A tryptophan on a β-strand marks the site in this target, a bacterial DUF6997 domain-containing protein. With nearby phenylalanines, it forms a nonpolar patch bordered by charged side chains.

Target sequence: MQHLDFAYASSLVRSFLEDESLVLTIRGRKYTPKFEFYAGQHKQLIATESVQTEVDAGYEGRNQIVLIEAKNSATKNTIIRQLYYPFRQWQIHTKKKVNILFFEKRKDIYSLWEFGFADENNYNSIELLKSAKFEIQDK

Starting minibinder, 79 residues: QELEFSVLIWPSRSDDDDATLRSFHVSPRSDLRGLPRELRRAIRRLMRRAARSGDVARGTATADGKRYRVAVMLDRRAR

Predicted structure:
Amino acid sequence: MQHLDFAYASSLVRSFLEDESLVLTIRGRKYTPKFEFYAGQHKQLIATESVQTEVDAGYEGRNQIVLIEAKNSATKNTIIRQLYYPFRQWQIHTKKKVNILFFEKRKDIYSLWEFGFADENNYNSIELLKSAKFEIQDK
Amino acid sequence: QELEFSVLIWPSRSDDDDATLRSFHVSPRSDLRGLPRELRRAIRRLMRRAARSGDVARGTATADGKRYRVAVMLDRRAR
Repeated sequence: MQHLDFAYASSLVRSFLEDESLVLTIRGRKYTPKFEFYAGQHKQLIATESVQTEVDAGYEGRNQIVLIEAKNSATKNTIIRQLYYPFRQWQIHTKKKVNILFFEKRKDIYSLWEFGFADENNYNSIELLKSAKFEIQDK
Repeated sequence: QELEFSVLIWPSRSDDDDATLRSFHVSPRSDLRGLPRELRRAIRRLMRRAARSGDVARGTATADGKRYRVAVMLDRRAR
């Protein structure tokens, strides 16, 4: 049961993003290198280093990396800067596109919401790129 | 059986360091307490739109001088 759900989730991610090369390879915590970004209304430049990042999972393919944020409860509030740090961690080390995928399984429905940062130096640039729901038919 | 929707709300052009992306589920009978009137109205409008289209419905609302983006999808629980 557990491995079947895991394999099915991966097939949904590949189907949703239309990228069969995506493989689940990214897990756990990492620490950012030194980097800078703009924050706030006045676009203040913030310098930071060694920020702990954590993702629930991540997929890498030929042309993209997708970092998974799993929704484990009926209500979830996520600080956008906390999504931004994992994004920057991976974007700094690759030329591939890096995006965030909100993934929820609820009953027999999977919900996927893809977010990206239009400006890699500004976490307020987060935008919804694509979304879909998939229903499991129980046979 | 009662329809249910997934809702995501996040700020647009926010200057807040702790701006959040909020996600939750609602039904047509939900009173949406804890949300500003403008967001409640937007969510209800988008629920109707998502139910008609069968696709994600997107919109914006301004509450307390802050602009928000809202996305709503029907959970497709027909029984």

All structures and binding outcomes here are computed, and none has been measured.

At the start, the binder's first strand lays Leu8 and Trp10 across the target's Trp113, Phe115 and Leu128. The following loop pairs its backbone with target Thr78 and Ile80, while Met73, on the binder's fourth strand, also reaches Trp113. Replacements are always in the binder, and each variant is built from and compared with the running best, initially this design.

What do Thr20Val and Arg22Gln do where that loop meets the second strand?

Prediction: Modelled binding is about the same, so the running best stays. Thr20 rests against target Thr78 and Ile79, whereas valine, similar in size but lacking the hydroxyl, meets Asn77. Gln22 only grazes target Asn77, where arginine had packed. Neither original side chain seems essential.

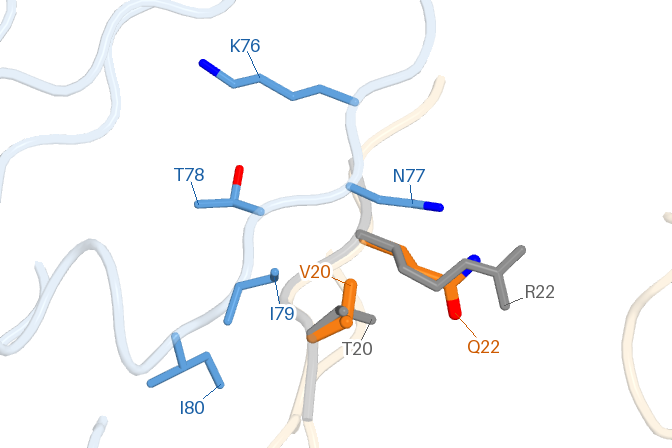
Thr20Val and Arg22Gln beside target Asn77, Thr78 and Ile79, with old side chains gray, new ones orange and target residues blue. Throughout, dashed lines are the polar contacts of just the one model drawn; some don't hold up in repeat predictions, and the text doesn't count them.

How does Leu21Tyr with Arg79Glu fare?

Prediction: This variant is a far poorer predicted binder. Tyr21 keeps leucine's contacts with target Thr78, Phe102 and Phe115 and adds Ile80, Leu83 and Ile126. However, the binder shifts, and its Trp10 leaves target Phe115 and Leu128. The larger ring may crowd this nonpolar hollow. Binder position 79 has no lasting contact in either form.

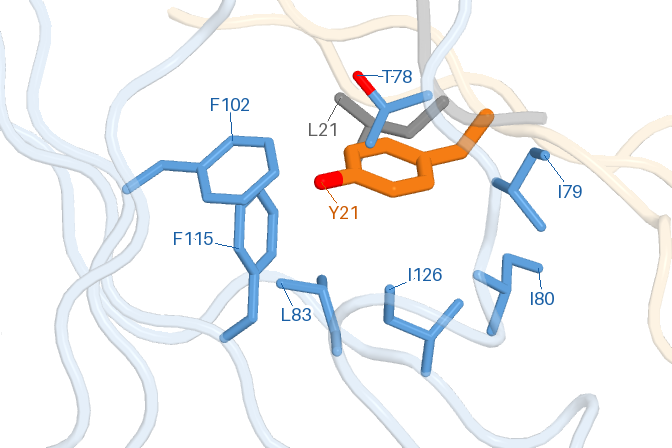
Leu21Tyr among target Ile80, Leu83, Phe102, Phe115 and Ile126.

What follows from Ala19Pro and Asp75Leu?

Prediction: The pair is predicted to improve binding and is carried forward. In the loop, Pro19 keeps alanine's backbone hydrogen bond to target Ile80 and adds packing against Ile80 and Tyr123. On the fourth strand, position 75 trades a salt bridge with target Lys133 for packing against Arg106. Added nonpolar contact and a stiffer loop could both help, but neither replacement is tested alone.

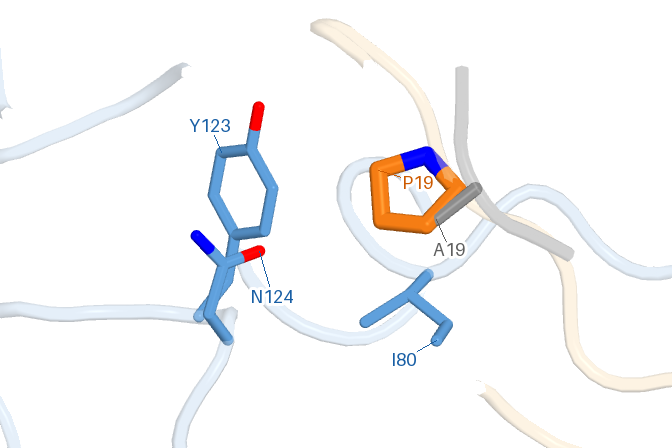
Ala19Pro beside target Ile80, Tyr123 and Asn124.

How does the design respond to Leu8Tyr and Asp17Trp?

Prediction: It is far less likely to bind, by the model, and has no reliable placement on the target. Previously, Leu8 lay against target Trp113 and Phe115, and Asp17 made a backbone hydrogen bond to target Tyr123. Either bulky ring might disturb the fit, but there are no dependable new contacts to show which.

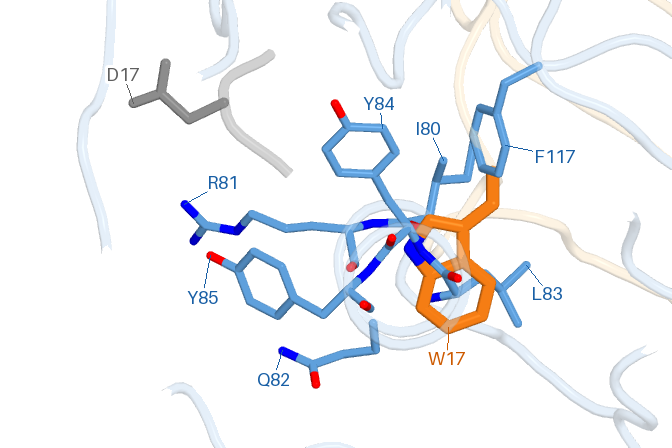
Asp17Trp, overlaid on the earlier pose, near target Ile80, Arg81 and Tyr84.

What is the effect of Asp18Glu with Leu75Ile?

Prediction: A much weaker binder is expected. Glu18 loses aspartate's packing with target Ile79 and its salt bridge to Arg81. The binder sits differently, with position 75 moving from target Arg106 to Phe115 and the stretch from Ile126 to Leu128. Even chemically conservative replacements can rearrange a modelled interface.

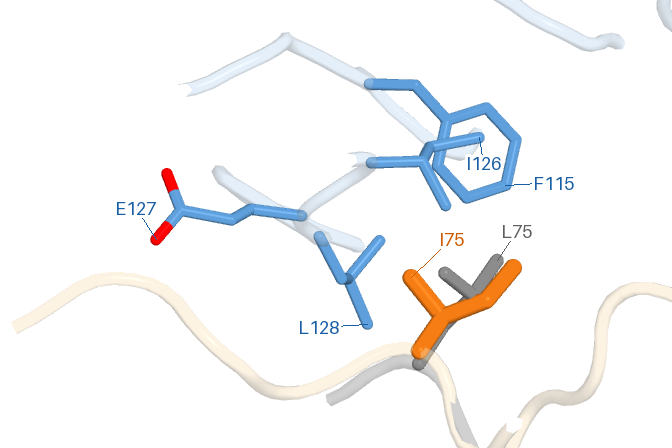
Leu75Ile near target Phe115, Ile126 and Leu128, with the old binder overlaid on the new pose.

What happens with Trp10Gly and Leu21Tyr?

Prediction: Together they are predicted to impair binding severely. Glycine has no side chain to cover target Phe115 and Leu128 as Trp10 did. The binder slides, and Tyr21 pairs its backbone with target Ile80 instead of Thr78 and leaves Phe102. Both Tyr21 variants thus move the binder and lose the packing of its Trp10, though neither isolates tyrosine's effect.

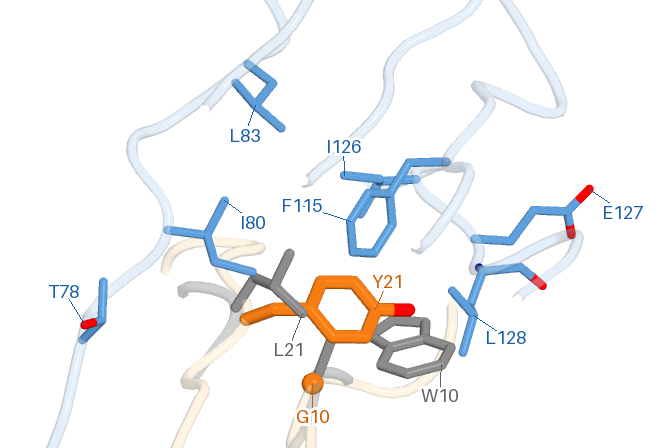
Leu21Tyr and Trp10Gly near target Thr78, Ile80, Phe115 and Leu128.

How do Leu8His and Arg22Lys compare with the running best?

Prediction: The variant is a much poorer predicted binder, with no trustworthy bound arrangement. Arg22 only brushed target Lys76 and Asn77, and lysine keeps its charge. Suspicion therefore falls on position 8, where polar histidine may suit target Trp113 and Phe115 less well than leucine.

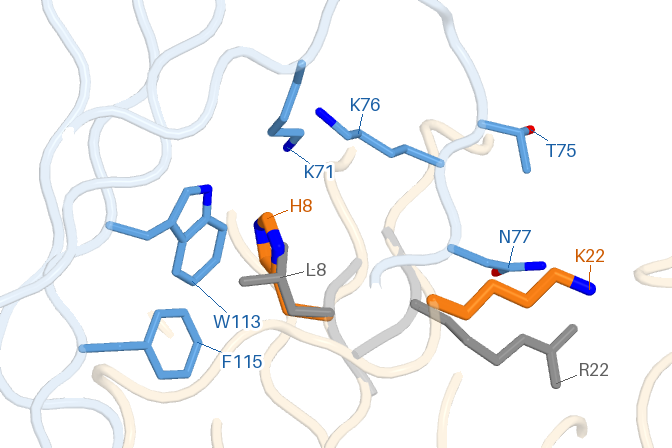
Leu8His and Arg22Lys, overlaid on the earlier pose, near target Lys76, Asn77, Trp113 and Phe115.

What comes of Glu4Asp with Asp18Pro?

Prediction: Expected binding hardly changes, and the pair is not kept. On the first strand, the shorter Asp4 still forms the salt bridge with target Arg106. Pro18 stays against target Ile79 but cannot pair its charge with Arg81 as aspartate did, since it has none. Binder Asp17 takes over that bridge, which may compensate.

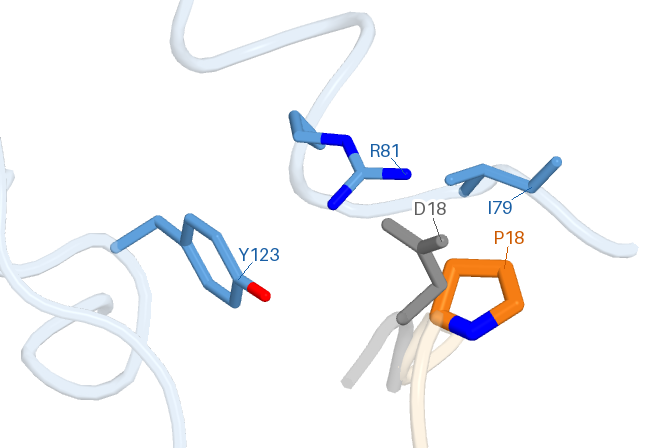
Asp18Pro beside target Ile79, Arg81 and Tyr123.

Where do Arg22Lys and Val72Met leave the design?

Prediction: It is about as likely to bind, by the model, and the running best stands. Lys22, like arginine, skims target Lys76 and Asn77. On the fourth strand, Met72 just reaches target Trp113, where valine had no stable contact. Since Arg22Lys is tolerated here, Leu8His probably caused the earlier loss.

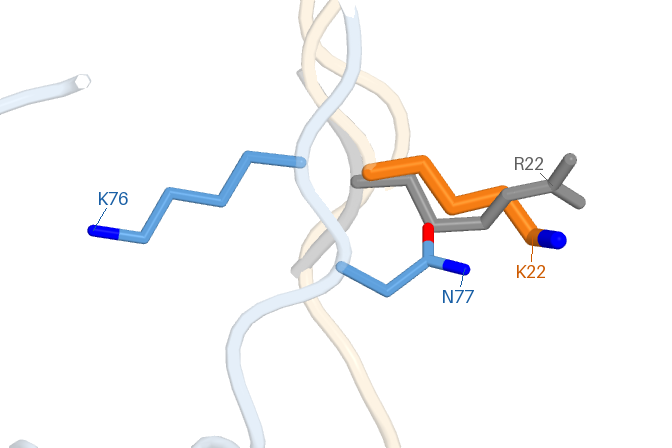
Arg22Lys next to target Lys76 and Asn77.

What do Asp15Asn and Ser23Ala change?

Prediction: They are predicted to impair binding. In the loop, Asn15 lies against target Gln41 as aspartate did. On the second strand, Ala23 loses serine's packing with target Lys71 and its hydrogen bonds to the Lys76 backbone, and binder Phe24 leaves target Thr75. The missing hydroxyl is a plausible cause, although the lost charge at position 15 may contribute.

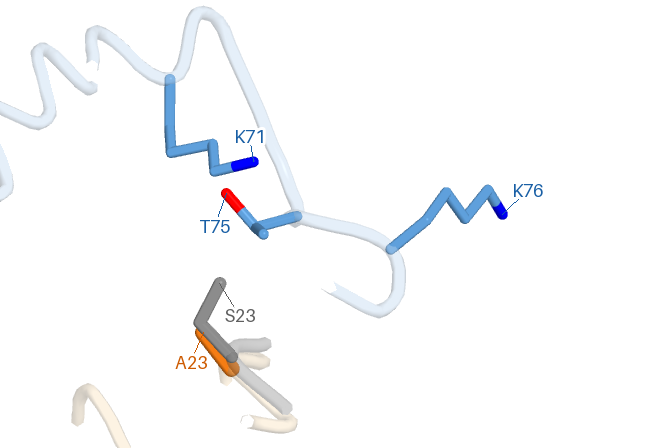
Ser23Ala near target Lys71, Thr75 and Lys76.

How does Ser6Pro combine with Asp18Glu?

Prediction: The result is a comparable predicted binder and is not adopted. Position 6, on the first strand, has only glancing contact with target Trp113 either way. Glu18 leaves target Ile79 but keeps the salt bridge to Arg81. This tolerance points to Leu75Ile as the likelier cause of the earlier rearrangement.

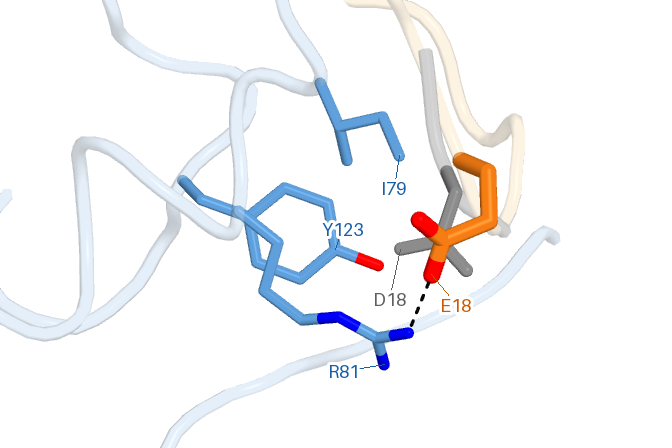
Asp18Glu beside target Ile79, Arg81 and Tyr123.

What results from Ser6Gln and Ser53Thr?

Prediction: This variant is expected to be a stronger binder and becomes the running best. Glutamine reaches farther than serine, lying against target Trp113 and hydrogen-bonding to Glu104, Ser111 and Trp113. Its amide can both donate and accept hydrogen bonds, which suits this polar rim. Binder Leu8 also gains target Phe102, and the loop readjusts, with Asp15 now hydrogen-bonding to target Gln41. Position 53, in the binder's helix, stays out of steady contact, so Gln6 is the likelier contributor, though it is not isolated.

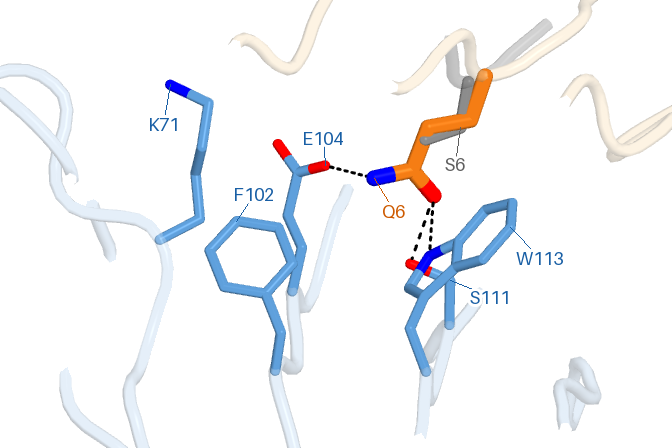
Ser6Gln among target Phe102, Glu104, Ser111 and Trp113.

What if the variant carries Leu8Phe and Pro19Phe?

Prediction: It is much less likely to bind, by the model. Phe8 touches the same target rings as leucine, while Phe19 moves its backbone bond from target Ile79 to Ile80 and meets Tyr123. Binder Gln6 loses its hydrogen bonds to target Glu104, Ser111 and Trp113 and turns to Lys71. Extra bulk at either position may displace that network.

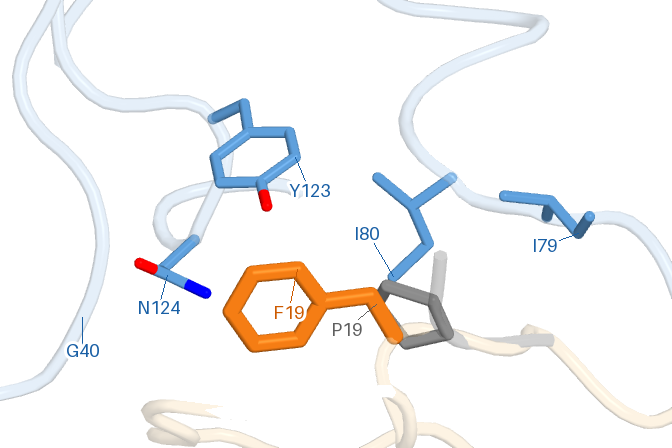
Pro19Phe near target Ile79, Ile80 and Tyr123.

How do Asp18Asn and Arg58Phe affect the interface?

Prediction: They give a poorer predicted binder. In the running best, Asp18 hydrogen-bonds to target Thr78 and the backbone of Ile79, Ile80 and Arg81, at the start of a helix, where negative charge is generally favorable. Neutral Asn18 makes only faint contact. On the third strand, Phe58 still lies against target Leu128 but lacks arginine's hydrogen bond to its backbone. The binder shifts, and either loss could be responsible.

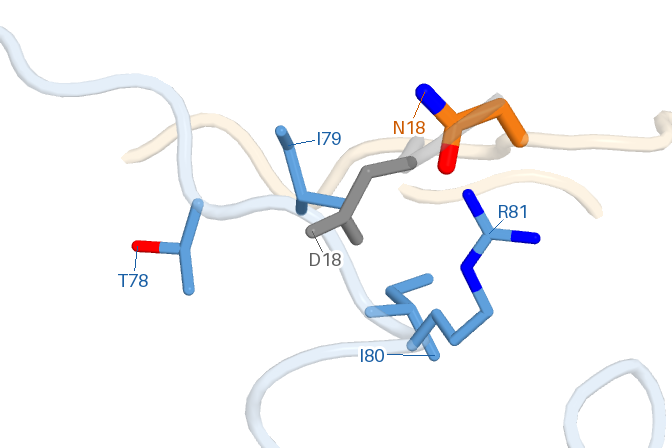
Asp18Asn beside target Thr78, Ile79, Ile80 and Arg81.

What is the outcome of Ser23Val with Met73Ile?

Prediction: These replacements are predicted to impair binding greatly. Met73 spans target Trp113, Ser131, Ala132 and Lys133, whereas the shorter, branched isoleucine retains only Trp113. Val23 exchanges serine's packing against target Lys71 and Phe102 for a backbone bond with Lys76. Reduced packing at both positions may matter.

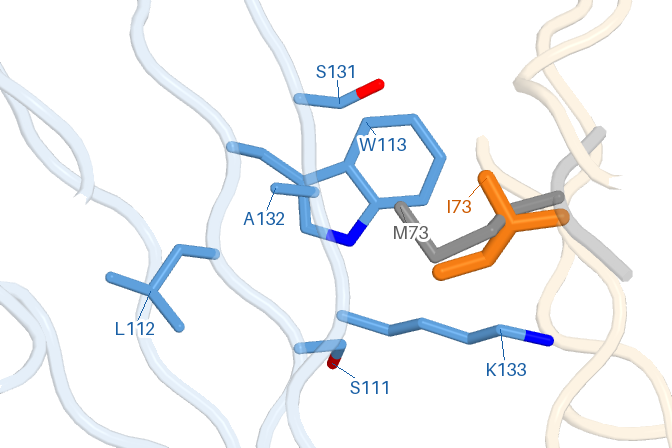
Met73Ile near target Trp113, Ser131, Ala132 and Lys133.

How does a variant with Glu4Gln and Pro19Lys perform?

Prediction: It is expected to be a weaker binder. Uncharged Gln4 loses the salt bridge with target Arg106, which both glutamate and aspartate could form. Lys19 keeps the backbone bond to target Ile79 and hydrogen-bonds to Tyr123, but gives up proline's packing against Ile79 and Ile80. The two effects cannot be separated.

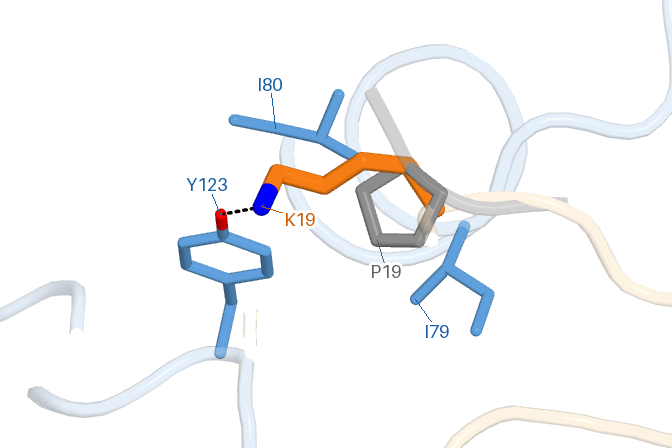
Pro19Lys beside target Ile79, Ile80 and Tyr123.

What do Asp15Tyr and Met73Val bring about?

Prediction: The variant is a far poorer predicted binder. Tyr15 loses aspartate's hydrogen bonds to target Gln41, and Val73, like isoleucine, reaches only target Trp113. The repeated pattern suggests that methionine's length is useful, though each test includes another replacement.

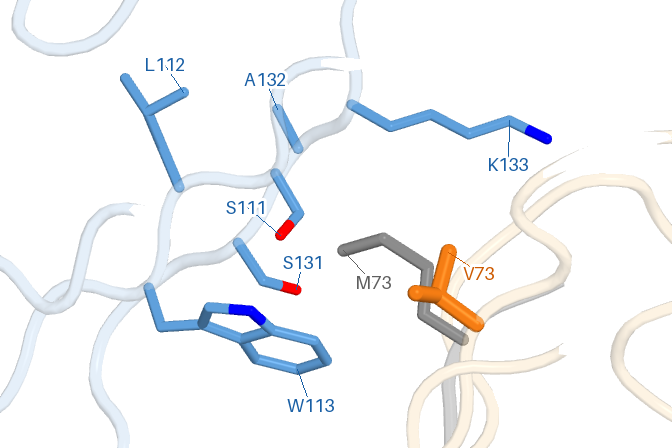
Met73Val near target Trp113, Ser131, Ala132 and Lys133.

The best design overall carries Ser6Gln, Ala19Pro, Ser53Thr and Asp75Leu. It is a far better predicted binder than the start, and its interface is modelled with confidence.

Final sequence: QELEFQVLIWPSRSDDDDPTLRSFHVSPRSDLRGLPRELRRAIRRLMRRAARTGDVARGTATADGKRYRVAVMLLRRAR

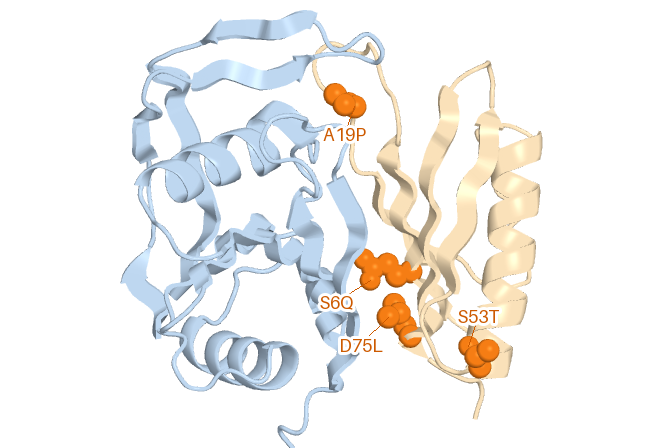
The final complex, with the target pale blue, the binder pale orange and side chains that differ from the start as orange spheres.

The predictions favor a closely fitted nonpolar center: binder Leu8, Trp10 and Leu21 over target Phe102, Trp113, Phe115 and Leu128, with a long, unbranched Met73 stretching from target Trp113 to Lys133. At the edges, the favored design sets Pro19 against target Ile79 and Ile80, and Leu75 against target Ile109.

Around that center, the predictions favor matched polar partners. Binder Gln6 reaches target Glu104, Ser111 and Trp113, and an acid at position 4 pairs with target Arg106. Binder Asp15, Asp18, Ser23 and Arg58 meet the target's Gln41, helix start, Lys71 and Leu128, respectively. Binder positions 20, 22 and 72 tolerate the replacements tried, as does position 18 before the loop readjusts.

Because the replacements come in pairs, what to avoid is an inference. In the binder, the predictions disfavor rings at positions 8 and 21, loss of Trp10, β-branched side chains at 73 and 75, and replacements that strip the rim of its hydrogen bonds or of the salt bridge to target Arg106.